# Substitutions in a nanobody directed at a bacterial PKD domain

An arginine, with its long, positively charged side chain, was the most distinctive residue of the chosen site on a bacterial PKD domain-containing protein. It sat on a strand beside small and hydrophobic residues, with polar loops nearby. Nothing here was measured: all structures and outcomes were computed predictions.

Target sequence: MSFEIAGPSRIDAGGSFTWVAFAFGGSGAYQYRWEVTRHAGQQPTTGSERSLSLHVLETDGDLALRLTVTSDNQSRVQSFGVRNCIGGCN

Starting nanobody (VHH), numbered sequentially rather than by an antibody scheme: QVQLVESGGGLVQAGGSLRLSCAASRRIPSGYFVAWFRQAPGKEREFVAKIFWAFGDTTYGDSVKGRFTISRDNAEYLVYLQMDSLKPEDTAVYYCAAKSVGRGVTSPEAYEYWGQGTQVTVSS

A model of the two together, with the target as the first chain:
């Protein structure tokens, strides 16, 4: 079982954005666990759908996403960094 | 935007251990991947290990699994590579690198920031 995360890795304007899991293999039935944080050590917020939608503001800073996909009692984990460029990046 | 400086390289006997450090010029942002690569003379740069900063998730190259450990400090400025059970094949210049966007990758071309490298020499 494997999967990919599709969605923006850089955000240039405030608004709502979506990240989607594309999973392959295993049983074909998948469970999803998203974790979102802005700071290491901060309690993440979570989601359980195939897609994750977030509203992002300039003041939110960079986002760190982690997705765990489980199928047939096997889990895979992938992390994804999102750079917040609302107001510009150097 | 981030400067990286490696330290801790040196000469060590086969079977020995060595700990490398990578110091960042600023607090590493939560979405960054930090990685170690190495380059032996006449060879291409090889992925060694990476860590995703926010969650601490780690990935290792096949040649170092079970022997090397990547970690980070609580102050968010330091990345370590603990190298145990060293072999002559581990002789290389070791580089610290970082990337700020997207998924974790093992390709050196995807990394934006690089240190100068530190030499590790493992004698038989």
């Amino acid at each position: 079982m494997s999967f990919e995360i599709a969605g923006p890795s850089r955000i240039d304007a405030g608004g709502s954005f979506t990240w989607v899991a594309f999973a392959f293999g295993g049983s074909g039935a998948y469970q999803y666990r998203w974790e979102v944080t802005r700071h290491a050590g901060q309690q993440p917020t979570t989601g359980s759908e195939r897609s994750l939608s977030l509203h992002v503001l300039e003041t939110d800073g960079d986002l760190a996403l982690r997705l765990t996909v489980t199928s047939d009692n096997q889990s895979r984990v992938q992390s994804f960094g999102v750079r917040n460029c609302i107001g510009g990046c150097n | 935007q981030v400067q990286l400086v490696e330290s801790g390289g040196g000469l060590v006997q086969a079977g020995g251990s060595l700990r490398l450090s990578c110091a960042a010029s600023r607090r590493i942002p939560s979405g960054y991947f930090v990685a170690w690569f190495r380059q032996a003379p006449g060879k291409e740069r090889e992925f060694v290990a990476k860590i995703f900063w926010a969650f601490g998730d780690t990935t290792y190259g096949d040649s170092v699994k079970g022997r090397f450990t990547i970690s980070r400090d609580n102050a968010e400025y330091l990345v370590y590579l603990q190298m145990d059970s060293l072999k002559p094949e581990d002789t290389a210049v070791y580089y610290c690198a970082a990337k700020s966007v997207g998924r974790g990758v093992t390709s050196p071309e995807a990394y934006e920031y690089w240190g100068q490298g530190t030499q590790v020499t493992v004698s038989s």

In the starting model, binder D57 formed a salt bridge with that arginine, target R66. Binder F33, F52 and F55 lay against the strands, while S30 and G102 hydrogen-bonded to the target backbone. At each step, a script made one substitution in the running best.

## Step 1: G102S

The binder bearing G102S, in CDR3, was predicted to underperform the running best. Glycine had formed a backbone-to-backbone hydrogen bond with target G81, whereas the serine variant could not be placed reliably. Such a close approach may leave little room for a side chain.

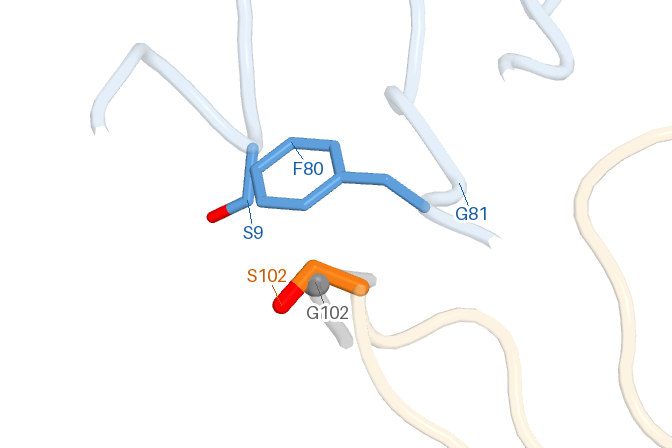
G102S near target S9, F80 and G81, with the old side chain in gray, the new in orange and target residues in blue. Each close-up shows one of several predicted models, with close polar atoms joined by dashes; the discussion ignores those that don't recur across predictions.

## Step 2: G102L

With G102L, engagement of the target was likely to be impaired. A bulky hydrophobic residue replaced the glycine paired with target G81, and no dependable binding geometry emerged, again suggesting crowding.

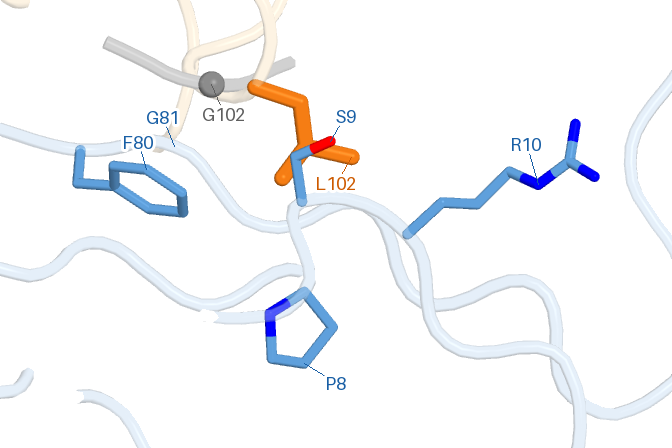
G102L laid onto the earlier design's pose, near target S9, F80 and G81.

## Step 3: S30R

The S30R variant, altered in CDR1, seemed no different as a binder when modelled with the target. Serine had hydrogen-bonded to the backbone of target R38. The arginine variant's placement was uncertain, so the tie said little about what this position tolerated, and serine stayed.

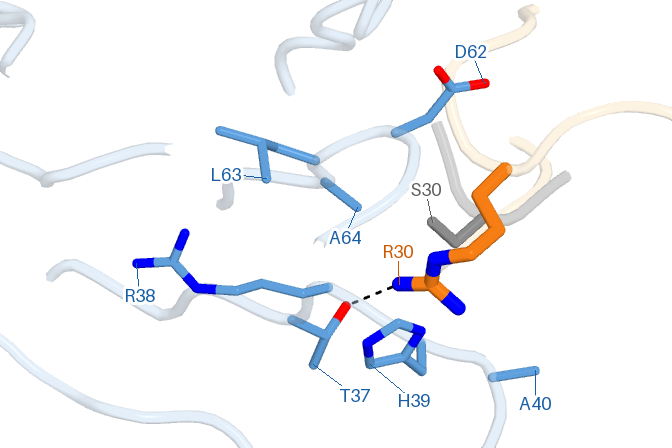
S30R beside target R38, H39, A40 and D62.

## Step 4: G102N

The predicted outcome of G102N was a loss of engagement. Asparagine can adopt some backbone conformations favored by glycine, but it gave no trustworthy pose in place of the pairing with target G81.

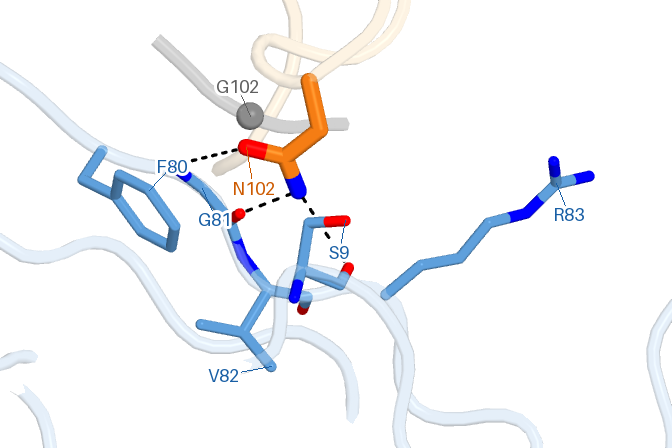
G102N near target F80, G81, V82 and R83.

## Step 5: G102T

For G102T, computed binding was weakened relative to the running best. Threonine branches next to the backbone, which could hinder the approach to target G81, although the model was too uncertain to show this.

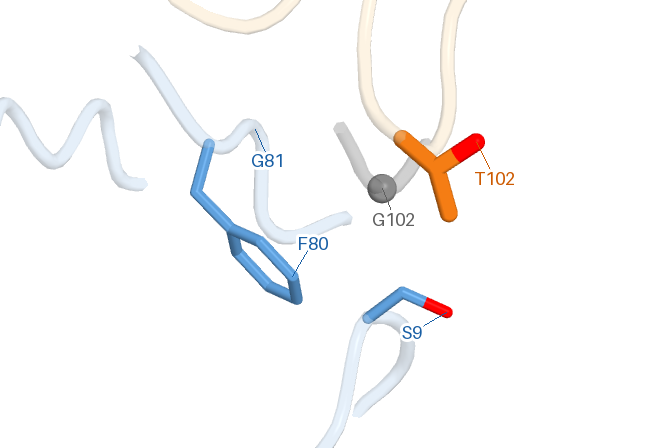
G102T near target S9, F80 and G81.

## Step 6: G102D

The binder bearing G102D was predicted to fall short of the running best. Its position on the target was again unresolved. Polar, hydrophobic and acidic replacements had fared alike, suggesting that pairing with target G81 depended on glycine's small size or conformational freedom.

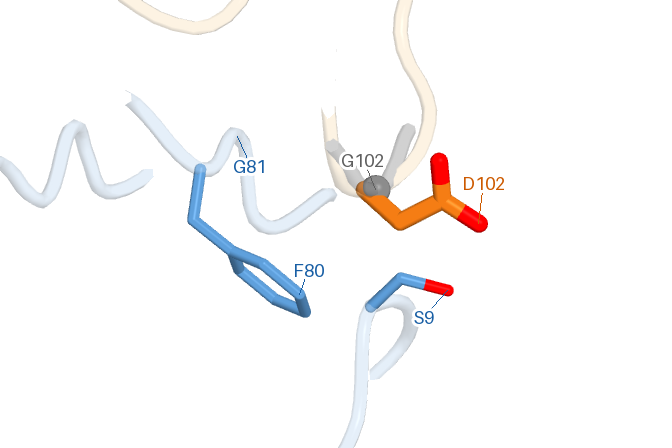
G102D beside target S9, F80 and G81.

## Step 7: Y32F

With Y32F, in CDR1, engagement was expected to be enhanced, and this variant became the running best. Both rings only grazed target D62. However, binder P29 now packed against D62, and binder S30 gained a hydrogen bond to its backbone. Removing the hydroxyl may have let the loop settle closer to the target.

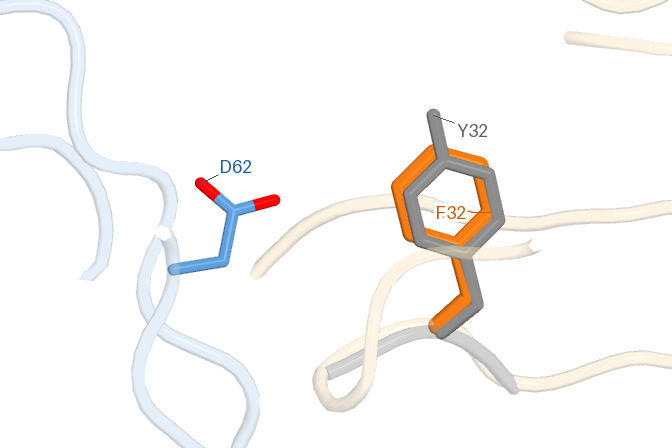
Y32F near target D62.

## Step 8: D57G

The D57G variant, altered in CDR2, appeared a much weaker binder in the model. Aspartate had packed against target R66, paired with its charge and hydrogen-bonded to target S79. Glycine offered no side chain for these interactions, and the complex became poorly defined.

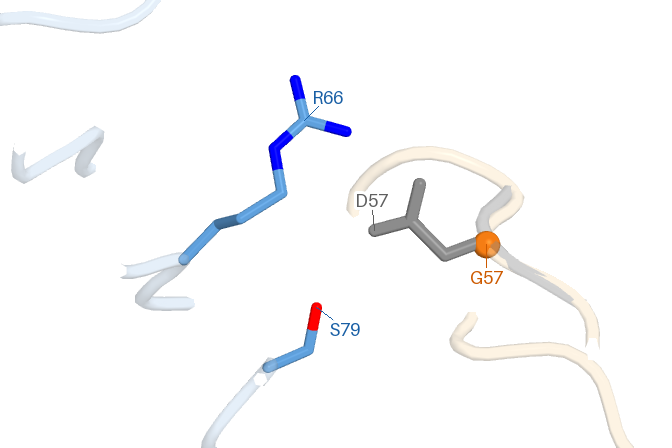
D57G superimposed on the earlier design's pose, with target R66 and S79.

## Step 9: V101S

The predicted outcome of V101S, in CDR3, was a large improvement, and it joined Y32F in the running best. Valine had packed against target S9 and R83, whereas serine touched only S9. The contacts did not explain the gain, but a polar residue may have suited these polar surroundings better.

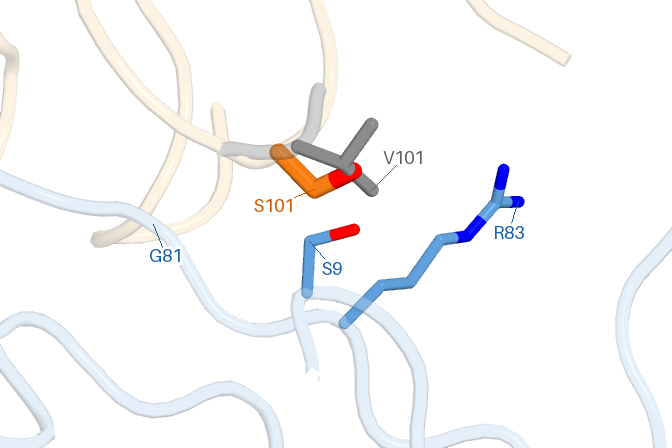
V101S among target S9, G81 and R83.

## Step 10: F52W

For F52W, in CDR2, computed binding was greatly weakened. Phenylalanine had covered target A64, S79, F80 and G81. Tryptophan kept A64 and S79 but exchanged F80 and G81 for L65 and R66. Binder D57 lost its hydrogen bond to target S79, and binder F55 left target L65.

The larger ring probably displaced its neighbors. New packing of binder S30 on target H39, and of binder R103 on target Q78, did not compensate.

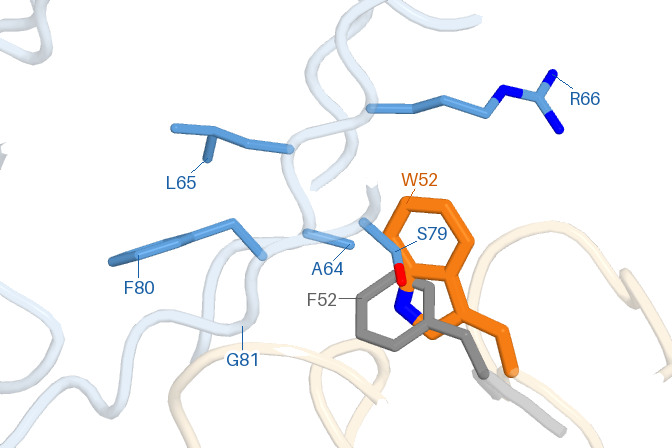
F52W with target A64, L65, R66 and S79 to G81.

## Step 11: F55Y

The binder bearing F55Y, in CDR2, was predicted to underperform the running best by a wide margin. Phenylalanine had packed on target E35, T37, P44, A64, L65 and R66. Tyrosine added hydrogen bonds to T37 and to the backbones of T37 and A64, but lost E35 and P44.

In CDR1, P29 left target D62, and S30 lost its bonds to the target R38 and D62 backbones. Accommodating the hydroxyl may have shifted the binder, costing more than the new bonds provided.

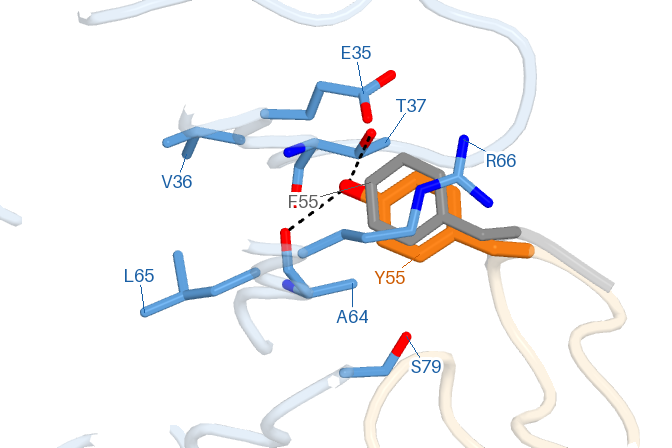
F55Y with target E35, T37, A64, L65 and R66.

## Step 12: G31P

With G31P, in CDR1, engagement was likely to be impaired. Glycine had only brushed target L63, A64 and G81, while proline packed on D62, G81, V82 and R83. Yet binder P29 and S30 both lost contact with target D62, suggesting that the rigid ring reshaped the loop unfavorably.

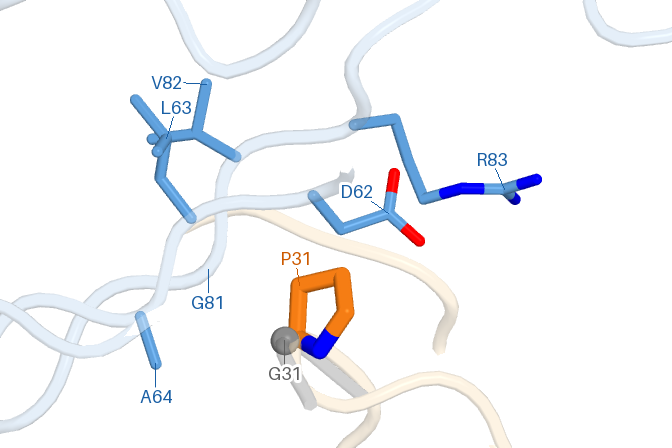
G31P among target D62 to A64 and G81 to R83.

## Step 13: W53M

Modelled with the target, the CDR2 variant W53M seemed a far weaker binder. Tryptophan had made only glancing contact with target A40, and methionine made none that persisted. Binder P29 and S30 nevertheless lost their contacts with target D62, and S30 its bond to target R38. The indole may therefore have supported CDR1 indirectly.

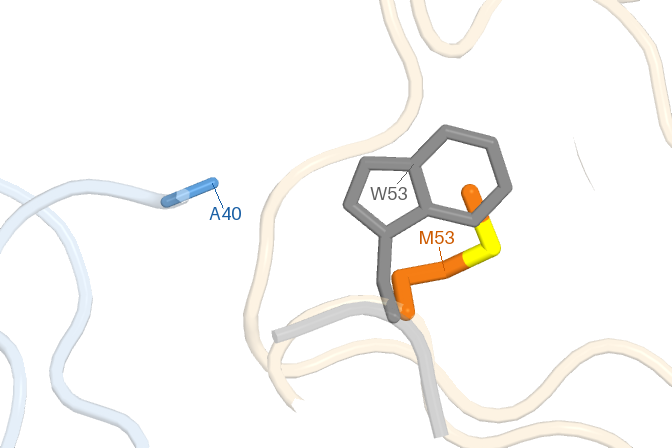
W53M near target A40.

## Step 14: V34M

The computed outcome of V34M, in CDR1, was improved engagement, and it was carried forward with Y32F and V101S. Neither residue touched the target consistently, so the contacts offered no explanation. Altered packing within the nanobody was one possibility.

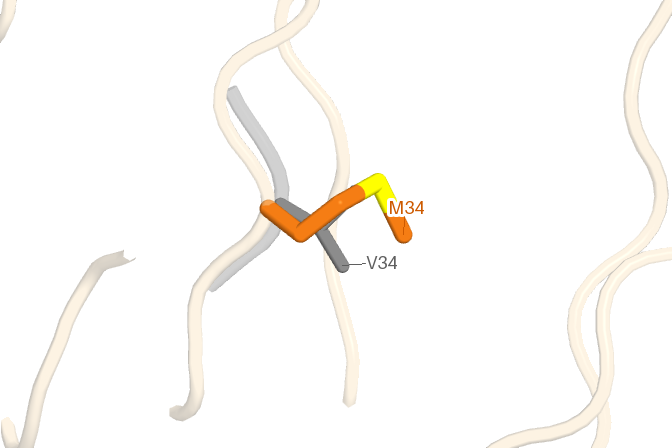
V34M, with no target residue close enough to be drawn.

## Step 15: S30M

For S30M, predicted binding was weakened relative to the running best. Serine's hydrogen bonds to the backbones of target R38 and D62 gave way to methionine packing on T37 through A40 and on A64. Binder R103 reached target F80, but binder F55 lost target E35 and P44. The added packing apparently did not offset these losses, although the inconclusive S30R result left open whether size mattered.

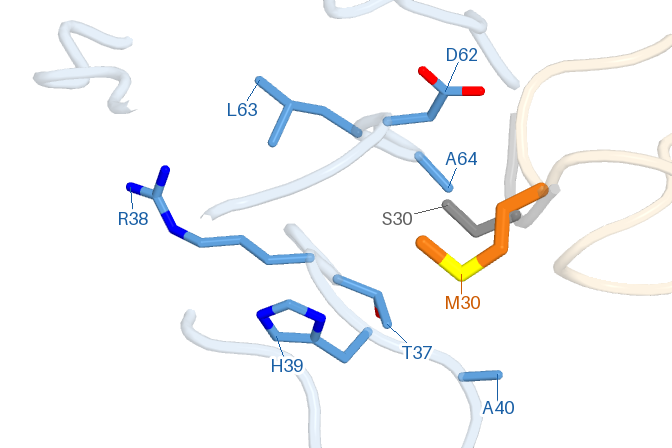
S30M with target T37 to A40 and D62 to A64.

## Step 16: D57G

The binder bearing D57G, now alongside Y32F, V34M and V101S, was predicted to fall far below the running best. Without the salt bridge to target R66 and the hydrogen bond to target S79, it again lacked a reliable pose. Added loop flexibility could also have contributed.

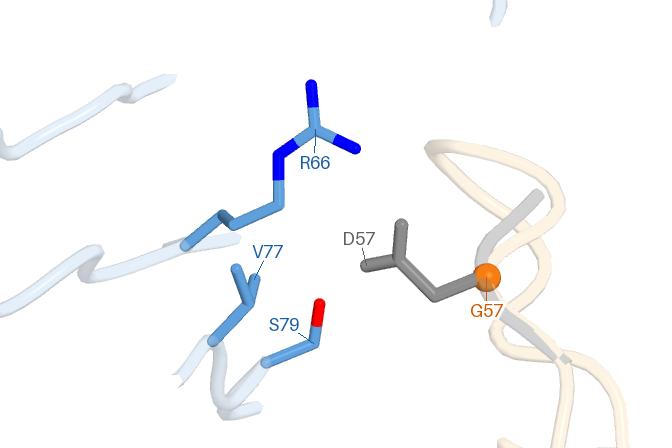
D57G overlaid on the earlier design's pose, with target R66, V77 and S79.

## Step 17: S101H

With S101H, engagement was expected to be preserved, and serine was retained. Histidine kept the packing on target S9 and also reached target R83. Neither a larger side chain nor contact with R83 therefore seemed harmful in itself.

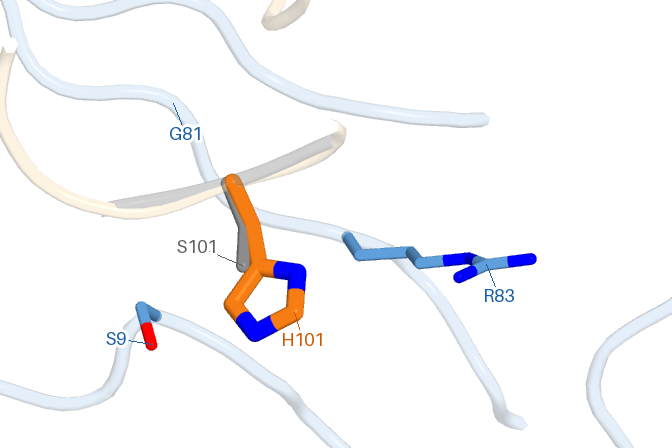
S101H among target S9, G81 and R83.

## Step 18: S101V

The S101V variant appeared a much weaker binder in the model, mirroring step 9. Serine had packed on target S9, whereas valine now packed only on R83. Because serine and histidine both surpassed valine, its hydrophobicity or its branching near the backbone was the likelier liability.

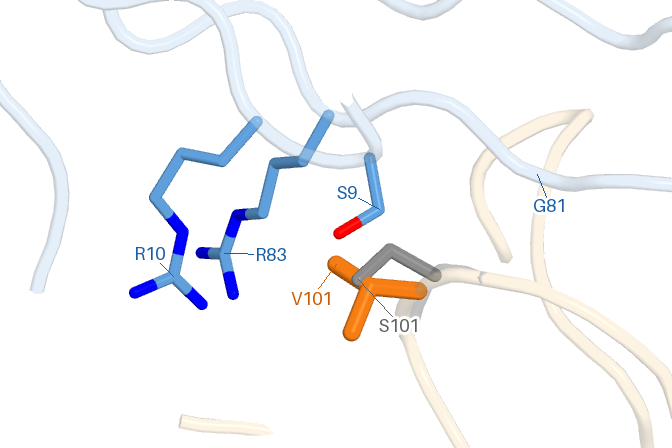
S101V near target S9, R10, G81 and R83.

## The resulting design

The best design overall carried Y32F, V34M and V101S. Its interface was modelled with confidence, and it was predicted to bind far better than the starting nanobody.

Final sequence: QVQLVESGGGLVQAGGSLRLSCAASRRIPSGFFMAWFRQAPGKEREFVAKIFWAFGDTTYGDSVKGRFTISRDNAEYLVYLQMDSLKPEDTAVYYCAAKSSGRGVTSPEAYEYWGQGTQVTVSS

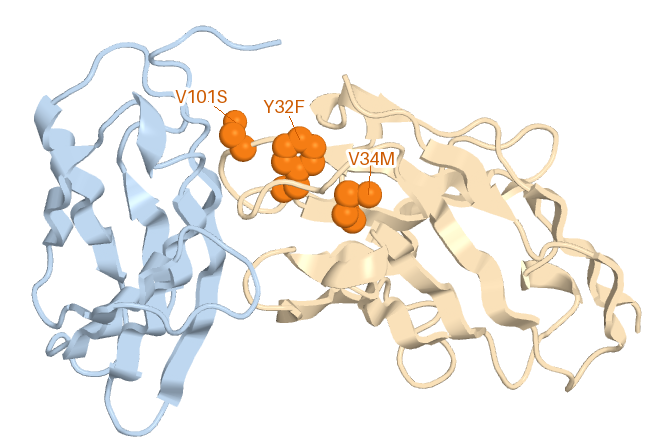
The whole final complex, with the target in pale blue, the binder in pale orange and side chains differing from the start as orange spheres.

## What the predictions favored for this target

On the target strands, the predictions favored phenylalanine at binder position 52, over A64 and S79 to G81, and at position 55, between E35, T37, P44 and A64 to R66. A larger ring at 52 or an added hydroxyl at 55 was strongly disfavored. Binder D57 supplied a carboxylate for target R66 and S79. Binder F33 also packed on S79 but was never varied.

Near target G81 and S9, the models preferred glycine at binder position 102 for backbone pairing, and polar serine or histidine over valine at 101. At the target R38 and D62 loops, they favored packing by binder P29 and hydrogen bonding by S30, with glycine rather than proline at 31. Binder F32, M34 and W53 were preferred despite little or no direct contact. The changes to avoid were those that stripped these anchors, or added local contacts at the expense of existing ones nearby.